Reading a heavy and light chain Fv against a bacterial carrier domain, one variant at a time

The target is a carrier domain-containing protein from Bacteria; carrier domains are small helical proteins that ferry covalently attached intermediates between enzymes. The binder is an antibody Fv, a heavy and a light variable domain. Every structure and every binding effect described here is computed, not measured at the bench.

Target sequence: MHDQLLALITGVVEELNERRSEKIPTEDLPGVVLYGDAGVFDSMHLVNFLALVEEALEDEFDVEISLTSEKAVSRRVSPFSSVRRLIDFIDEEMRLAAAS

Starting design: VH: QVQLVQSGAEVKKPGSSVKVSCKSSGGDFKYFLFSWVRQAPGQGLDWMGGILVRRGYTAYAQKFQGRVTISADIFSNTAYMELNSLTSEDTAVYFCARLGTLDKDDNSEVWGQGTTVTVSS VL: QSALTQPPAVSGTPGQRVTISCSGSDSIFNTNGINWYQQFPGTAPKLLIYSSDNRQSVVPDRFSGSKSGTSASLAISGLQSEDEAEYYCAAIGIIPTPNVFGGGTQLTVL

Co-folded model of the target and the binder:
Amino acid sequence: MHDQLLALITGVVEELNERRSEKIPTEDLPGVVLYGDAGVFDSMHLVNFLALVEEALEDEFDVEISLTSEKAVSRRVSPFSSVRRLIDFIDEEMRLAAAS
Amino acid sequence: QVQLVQSGAEVKKPGSSVKVSCKSSGGDFKYFLFSWVRQAPGQGLDWMGGILVRRGYTAYAQKFQGRVTISADIFSNTAYMELNSLTSEDTAVYFCARLGTLDKDDNSEVWGQGTTVTVSS
Amino acid sequence: QSALTQPPAVSGTPGQRVTISCSGSDSIFNTNGINWYQQFPGTAPKLLIYSSDNRQSVVPDRFSGSKSGTSASLAISGLQSEDEAEYYCAAIGIIPTPNVFGGGTQLTVL
């Protein structure tokens, strides 16, 4: 699942990089910090990125996961501290949705 | 060129509602976030709420929760703010602001001209 | 009472450097970018600084922003008479977390 989610997020980043003047680095994408002091996004650009990831998840996996929910934003270790953390959060949410 | 045009001034009675529009031109409407900010005479800026157009996600300031509804119409490129149960304390200039969501280093934040709403009996 | 605290007024003379502070809770400053706005009477606000220290492209480089701990600052160097305005900090949330403005600071140029 992690490889599929990384490929999905890579596609979103590549789509954004077609439109952005400041490119998001893709060479070590799992290590990229999304939000915070060293993050590639401020809050508004993060929300747009997360919306694109949500759409891609719906398209590819037919799942509805909110990445801006209270569950996501209230975690002690932010899922936005890196792409790897975001993938871990999504994988966990997809497993929980499948079990219910 | 004017990128945001708000609806005209309104005079309202207490207990009524007002719906202010903010028509956007230029750029791709789905890539915008709209904020609504008001300013009472002689007072500071008071953030009311906002909407991410692409997903229709909203946020509201606690002060306005339950009285304000913010929406966007992709067919008319227009954002709306509706405020219910008006009192004289709602007399203010109401601004919309449009924020780009693609590139953080650009001049993507645009403000409307403001809409004066006067609530008097 | 705003969740962001600004001094209600600051003053300076032409050529000076002035600083306007903005303070808030750990939760605001850990999760939110800080914007700075300038407003002249009768006009809409203008964005000066976004994400705490990024200057809008048309804004002179004598305006700068910084953030440390639970405080943010707007600095204006080489103060000019046209800098006399109201200045607001704002914390920018991740939807559905709301944004919030500070109470504003009137800058007077003496």

Residues are numbered sequentially along each chain. In the starting model, the heavy chain covers most of a helical face. CDR-H2 places Arg54 and Arg55 among target acids Glu54, Glu55 and Glu58, with Tyr57 also on Glu54 and Leu52 against Val47. CDR-H3 runs along Arg19, Arg20, Ser21, Met44, His45 and Asn48. The light chain covers the neighboring edge: Ile94 of CDR-L3 sits among Tyr35, Ser43, Leu46 and Val47, and Pro96 meets Thr68. Each variant below is compared with the best design so far.

1. The first variant carries the light-chain mutation G33E, in CDR-L1. Predicted binding is about unchanged, so the starting design stays the best so far. Gly33 only grazes target Tyr35. Glu33 reaches Tyr35 and Asp42 and hydrogen-bonds to the backbone of Ser43, but its negative charge also lies close to that of Asp42. The new contacts and the repulsion may roughly cancel.

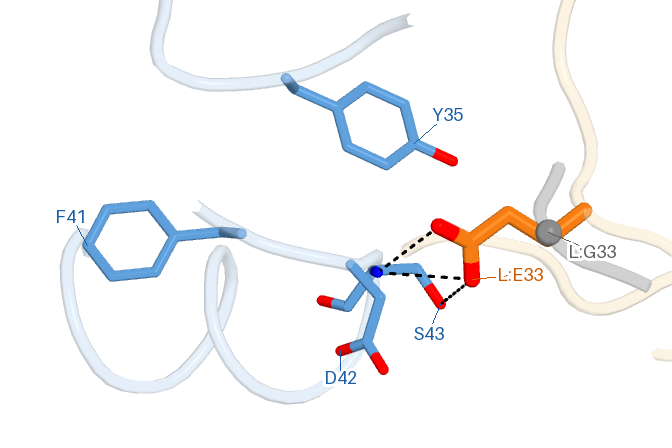
Light G33E near target residues Tyr35, Phe41, Asp42 and Ser43, with the old side chain in gray, the new one in orange and the target in blue. Throughout, dashed lines are the polar contacts of just the one model drawn; a bond that most other predictions lack is treated as absent in the text.

2. This variant pairs heavy L52G, in CDR-H2, with light I94L, in CDR-L3. Predicted binding is weaker, and neither mutation is kept. Before the change, Leu52 rests on target Val47, while Ile94 touches Tyr35, Ser43, Leu46 and Val47. The model of the pair is too uncertain to read new contacts from. Glycine has no side chain to cover Val47, which may contribute, but the two effects can't be separated.

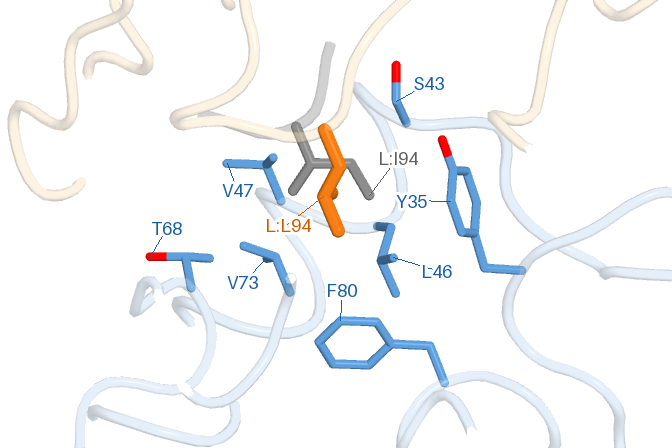
Light I94L near target residues Tyr35, Ser43, Leu46, Val47, Thr68, Val73 and Phe80.

3. Next comes heavy K104S, in CDR-H3. The predicted effect is positive, and Ser104 is carried forward. Lys104 makes a backbone hydrogen bond to target His45; Ser104 only grazes Arg20, Ser21 and His45, and hydrogen bonds from neighboring Leu102 and Asp103 disappear too. The contact list therefore doesn't explain the gain. One possible reason is charge: the mutation removes a positive group from a stretch that already holds target Arg19 and Arg20.

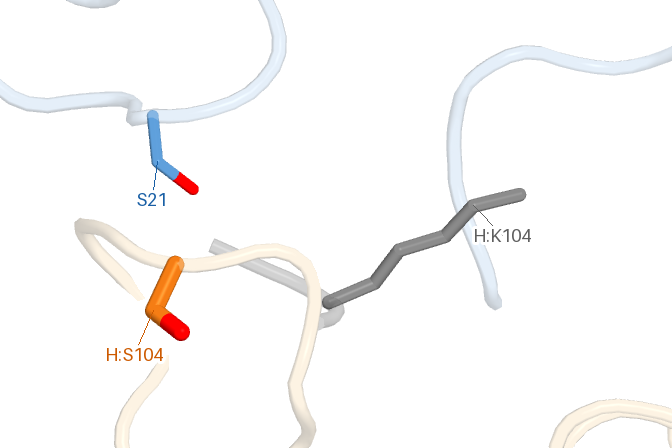
Heavy K104S near target Ser21, with the old binder laid onto the new pose.

4. Here two neighbors in CDR-L3 change together: light I92Q and light G93R. The combination is predicted to bind worse, so the best design so far keeps Ile92 and Gly93. Gln92 still touches target Met44, as Ile92 does, and Arg93 finds no steady partner. A polar side chain is probably a poorer match for greasy Met44, though the pair doesn't show which mutation does the harm.

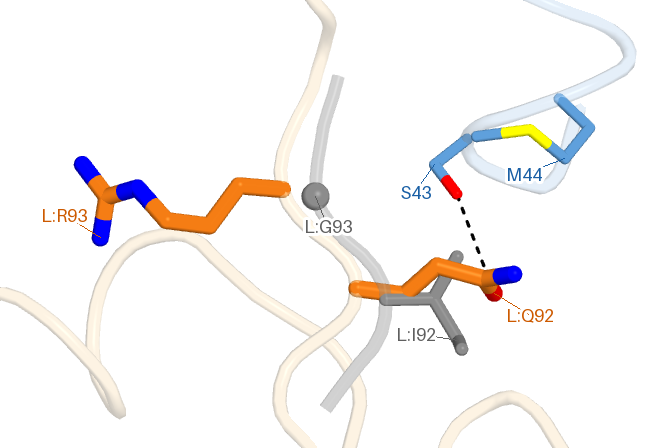
Light I92Q and G93R near target residues Ser43 and Met44.

5. Heavy L99T swaps a greasy CDR-H3 side chain for a smaller, more polar one. Predicted binding is stronger, and Thr99 joins Ser104 in the best design so far. Both Leu99 and Thr99 touch target Met44. Around them, Ser104 now meets Arg20, and light Ile94 and Ile95 both reach Thr68, while heavy Leu33 and light Ile92 let go of Met44. These shifts may reflect a slightly different fit, but they don't clearly account for the gain.

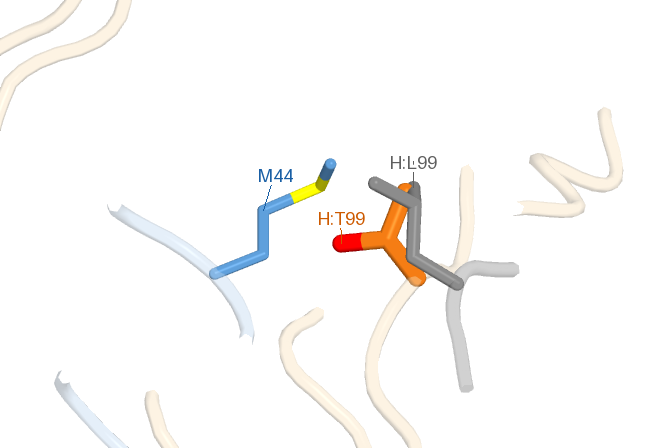
Heavy L99T near target Met44.

6. Light I95V trims a CDR-L3 side chain by one carbon. The result is weaker predicted binding, and Ile95 stays. Its listed contact, a backbone hydrogen bond to target Thr68, is the same with either residue, so the contacts leave the loss unexplained. The smaller side chain may simply fill less space.

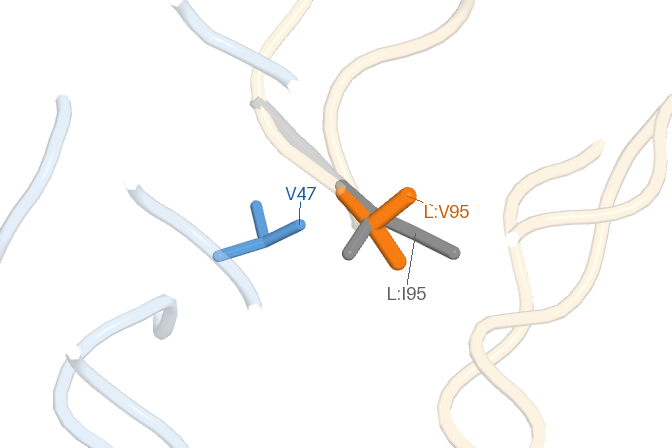
Light I95V near target Val47.

7. Light Y50V is in the framework, outside the binding loops. It makes no real difference to predicted binding, and Tyr50 is retained. Tyrosine and valine alike do no more than graze target Asp42, so a large aromatic ring gives way to a small greasy side chain with little at stake. That fits the flat result.

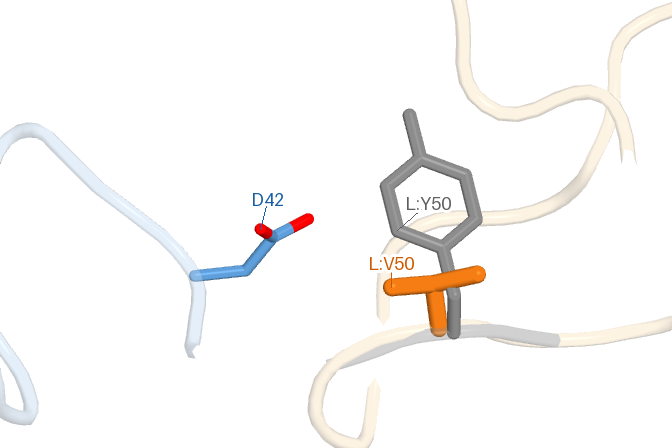
Light Y50V near target Asp42.

8. Light G33E returns, now alongside heavy Ser104 and Thr99. This time the predicted effect is positive, and Glu33 enters the best design so far. Gly33 offers only a backbone hydrogen bond to target Tyr35. Glu33 touches Tyr35, Asp42 and Ser43, and hydrogen-bonds to both the backbone and the side chain of Ser43. The extra polar contact may be what tips the balance, despite nearby Asp42; the same mutation was neutral in the original background.

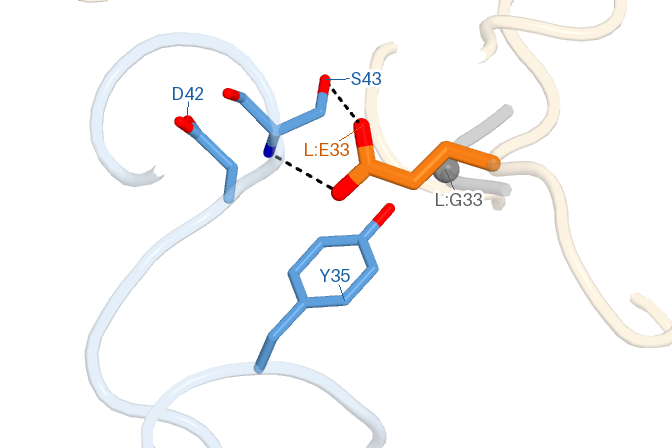
Light G33E near target residues Tyr35, Asp42 and Ser43, in the updated design.

9. Heavy S104Q puts a longer, still neutral side chain at a CDR-H3 position already changed once. Predicted binding holds level, so Ser104 remains. Serine touches target Arg20 and hydrogen-bonds to the backbone of Ser21. Glutamine spreads over Leu16, Arg19, Arg20 and His45 and bonds to Arg19 and Arg20, yet neighboring Tyr31 and Leu102 lose contacts with Asn48 and Leu16. The gains and losses plausibly offset each other.

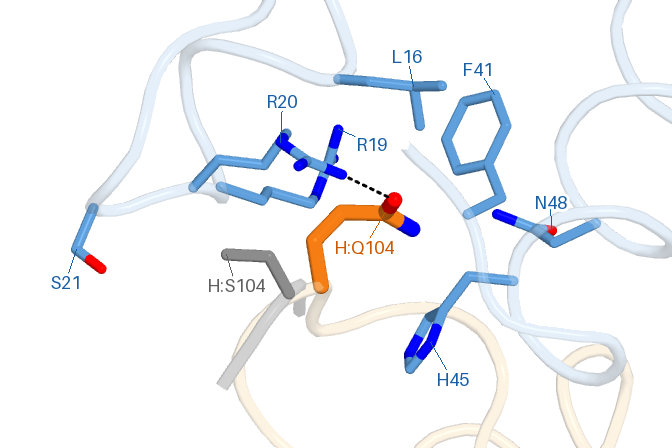
Heavy S104Q near target residues Leu16, Arg19, Arg20, Ser21, Phe41, His45 and Asn48.

10. Heavy R55K keeps the positive charge in CDR-H2 but changes the group that carries it. Predicted binding is weaker, and Arg55 stays. Arginine forms salt bridges with target Glu54 and Glu58 and also touches Ala51 and Glu55. Lysine keeps Ala51 and the Glu54 salt bridge but loses the other two acids. Arginine's broader charged group likely suits this cluster better.

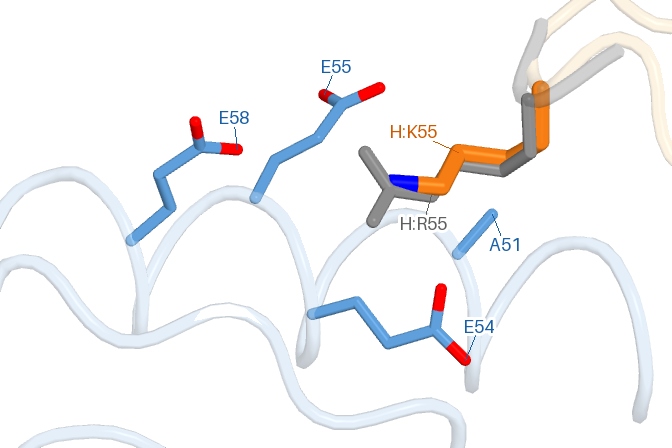
Heavy R55K near target residues Ala51, Glu54, Glu55 and Glu58.

11. Heavy D105Q removes a negative charge from CDR-H3. It is predicted to bind less well, and Asp105 is kept. Asp105 hydrogen-bonds to target Ser21, whereas Gln105 turns to Glu22. Leu33 and Thr101 gain contacts with Met44, but Leu102 gives up Leu16 and Asn48. An acid probably suits a region containing Arg19 and Arg20 better than a neutral amide does.

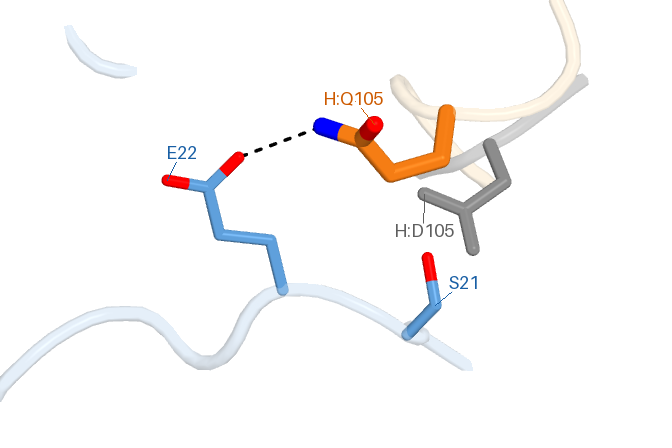
Heavy D105Q near target residues Ser21 and Glu22.

12. Light Y50G strips the same framework position down to no side chain at all. Predicted binding is again essentially unchanged, and Tyr50 stays. The faint touch on target Asp42 vanishes, while heavy Ser104 picks up a hydrogen bond to Ser21. Since so little rests on Tyr50 in the model, losing it should cost little.

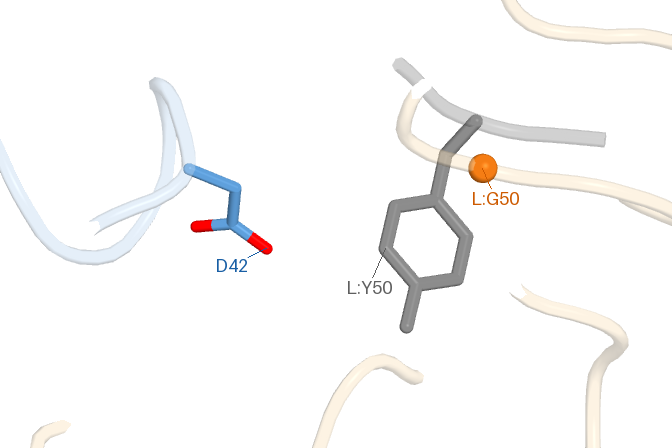
Light Y50G near target Asp42.

13. Heavy Y31I replaces an aromatic CDR-H1 residue with a greasy, branched one. The prediction barely moves, and Tyr31 is kept for now. Isoleucine preserves the backbone hydrogen bond to target Asn48 but loses the side-chain packing there. Small rearrangements follow at heavy Arg54 and Arg55 and light Ile94. The surviving backbone bond may explain why the change is tolerated.

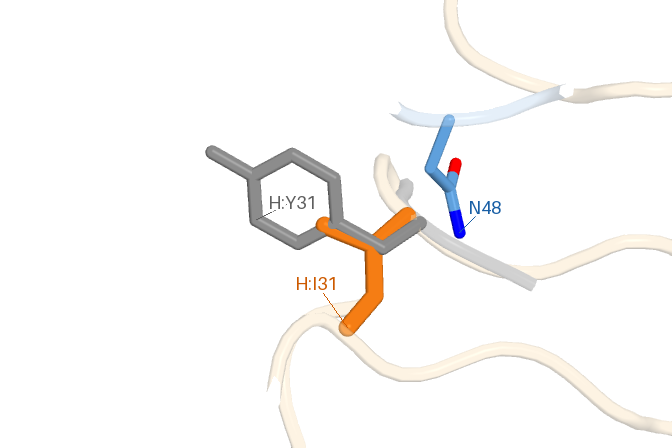
Heavy Y31I near target Asn48.

14. Heavy Y31K is combined with light G93M, in CDR-L3. Predicted binding is stronger, and both mutations are carried forward. Lys31 gives up Tyr31's contacts with target Asn48 and lies near Arg19, a like charge that should not help. Met93 only grazes Ser43. Elsewhere, heavy Leu102 shifts from Leu16 and Arg19 to Met44 and gains a backbone hydrogen bond to Asn48. That shift may matter, but the gain can't be assigned to either mutation.

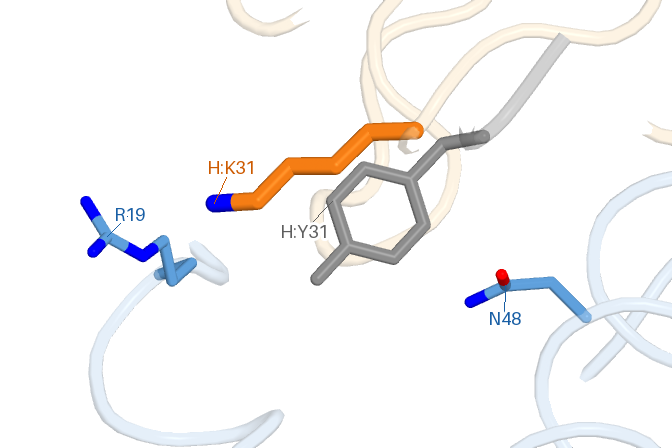
Heavy Y31K near target residues Arg19 and Asn48.

15. Heavy Y57M exchanges an aromatic CDR-H2 residue for a flexible, greasy one. Predicted binding is far weaker, so Tyr57 stays. Tyrosine packs against target Glu54 and hydrogen-bonds to it; methionine touches Thr68 instead. Light Glu33 regains contacts with Asp42 and Ser43, without rescuing the prediction. Methionine has no hydroxyl group, so it probably can't replace the polar contact with Glu54.

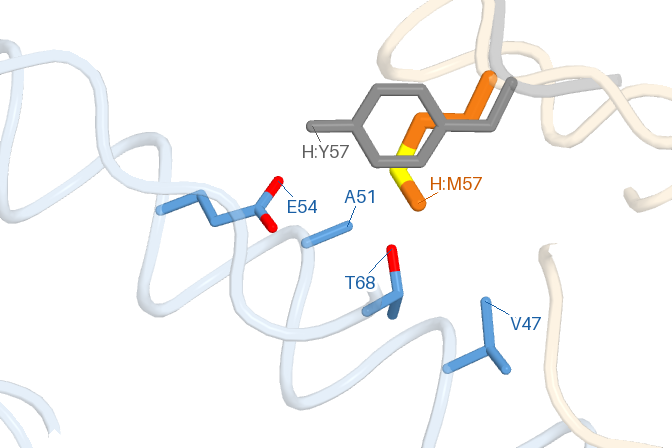
Heavy Y57M near target residues Val47, Ala51, Glu54 and Thr68.

16. Heavy T99R and heavy L102P alter CDR-H3 together. The predicted effect is strongly negative, and neither is kept. Arg99 still touches target Met44, and Pro102 still meets Met44, His45 and Asn48, but the backbone hydrogen bond to Asn48 is gone. So is the salt bridge between heavy Asp103 and Arg19. Losing these polar contacts likely hurts, though the pair doesn't reveal which mutation is responsible.

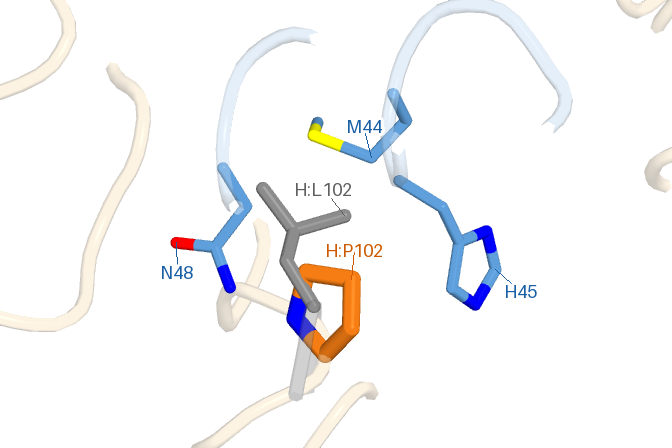
Heavy L102P near target residues Met44, His45 and Asn48.

The overall best is therefore the design from variant 14. It carries heavy Y31K, L99T and K104S with light G33E and G93M, and its predicted binding is far stronger than that of the starting design.

Final design: VH: QVQLVQSGAEVKKPGSSVKVSCKSSGGDFKKFLFSWVRQAPGQGLDWMGGILVRRGYTAYAQKFQGRVTISADIFSNTAYMELNSLTSEDTAVYFCARTGTLDSDDNSEVWGQGTTVTVSS VL: QSALTQPPAVSGTPGQRVTISCSGSDSIFNTNEINWYQQFPGTAPKLLIYSSDNRQSVVPDRFSGSKSGTSASLAISGLQSEDEAEYYCAAIMIIPTPNVFGGGTQLTVL

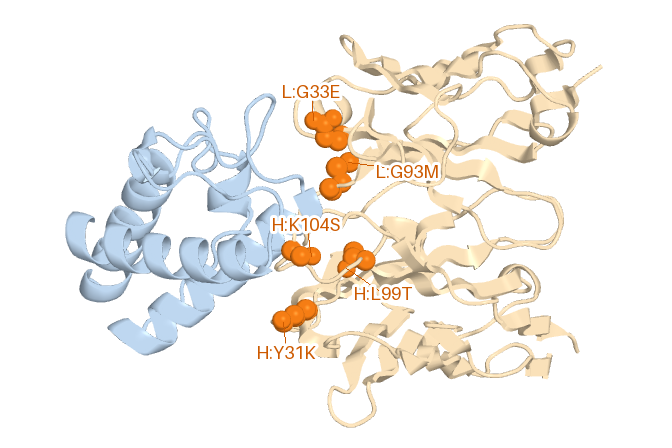
The whole final complex, with the target in pale blue, the binder in pale orange and the side chains that differ from the start as orange spheres.

What does this target want from a binder? The predictions favor a basic CDR-H2 against the acidic helix: arginine rather than lysine at heavy 55, and tyrosine at heavy 57 to both pack and hydrogen-bond at Glu54. Near Arg19 and Arg20, they favor an acid at heavy 105 and a small neutral residue at heavy 104, where lysine does worse and glutamine adds nothing.

Facing Met44, threonine is preferred to leucine at heavy 99. Arginine there and proline at heavy 102 are best avoided, with the caution that they were tried only together. On the light chain, isoleucine beats valine at 95. Keeping the greasy residues at heavy 52 and light 92 and 94 looks sensible, but they changed only in pairs. Glutamate at light 33 helps only in the later background, and its contacts aren't steady in the final model. Lysine at heavy 31 and methionine at light 93 come as a pair, so their separate worth is unknown. Light 50 tolerates very different side chains, which makes it a poor place to look for gains.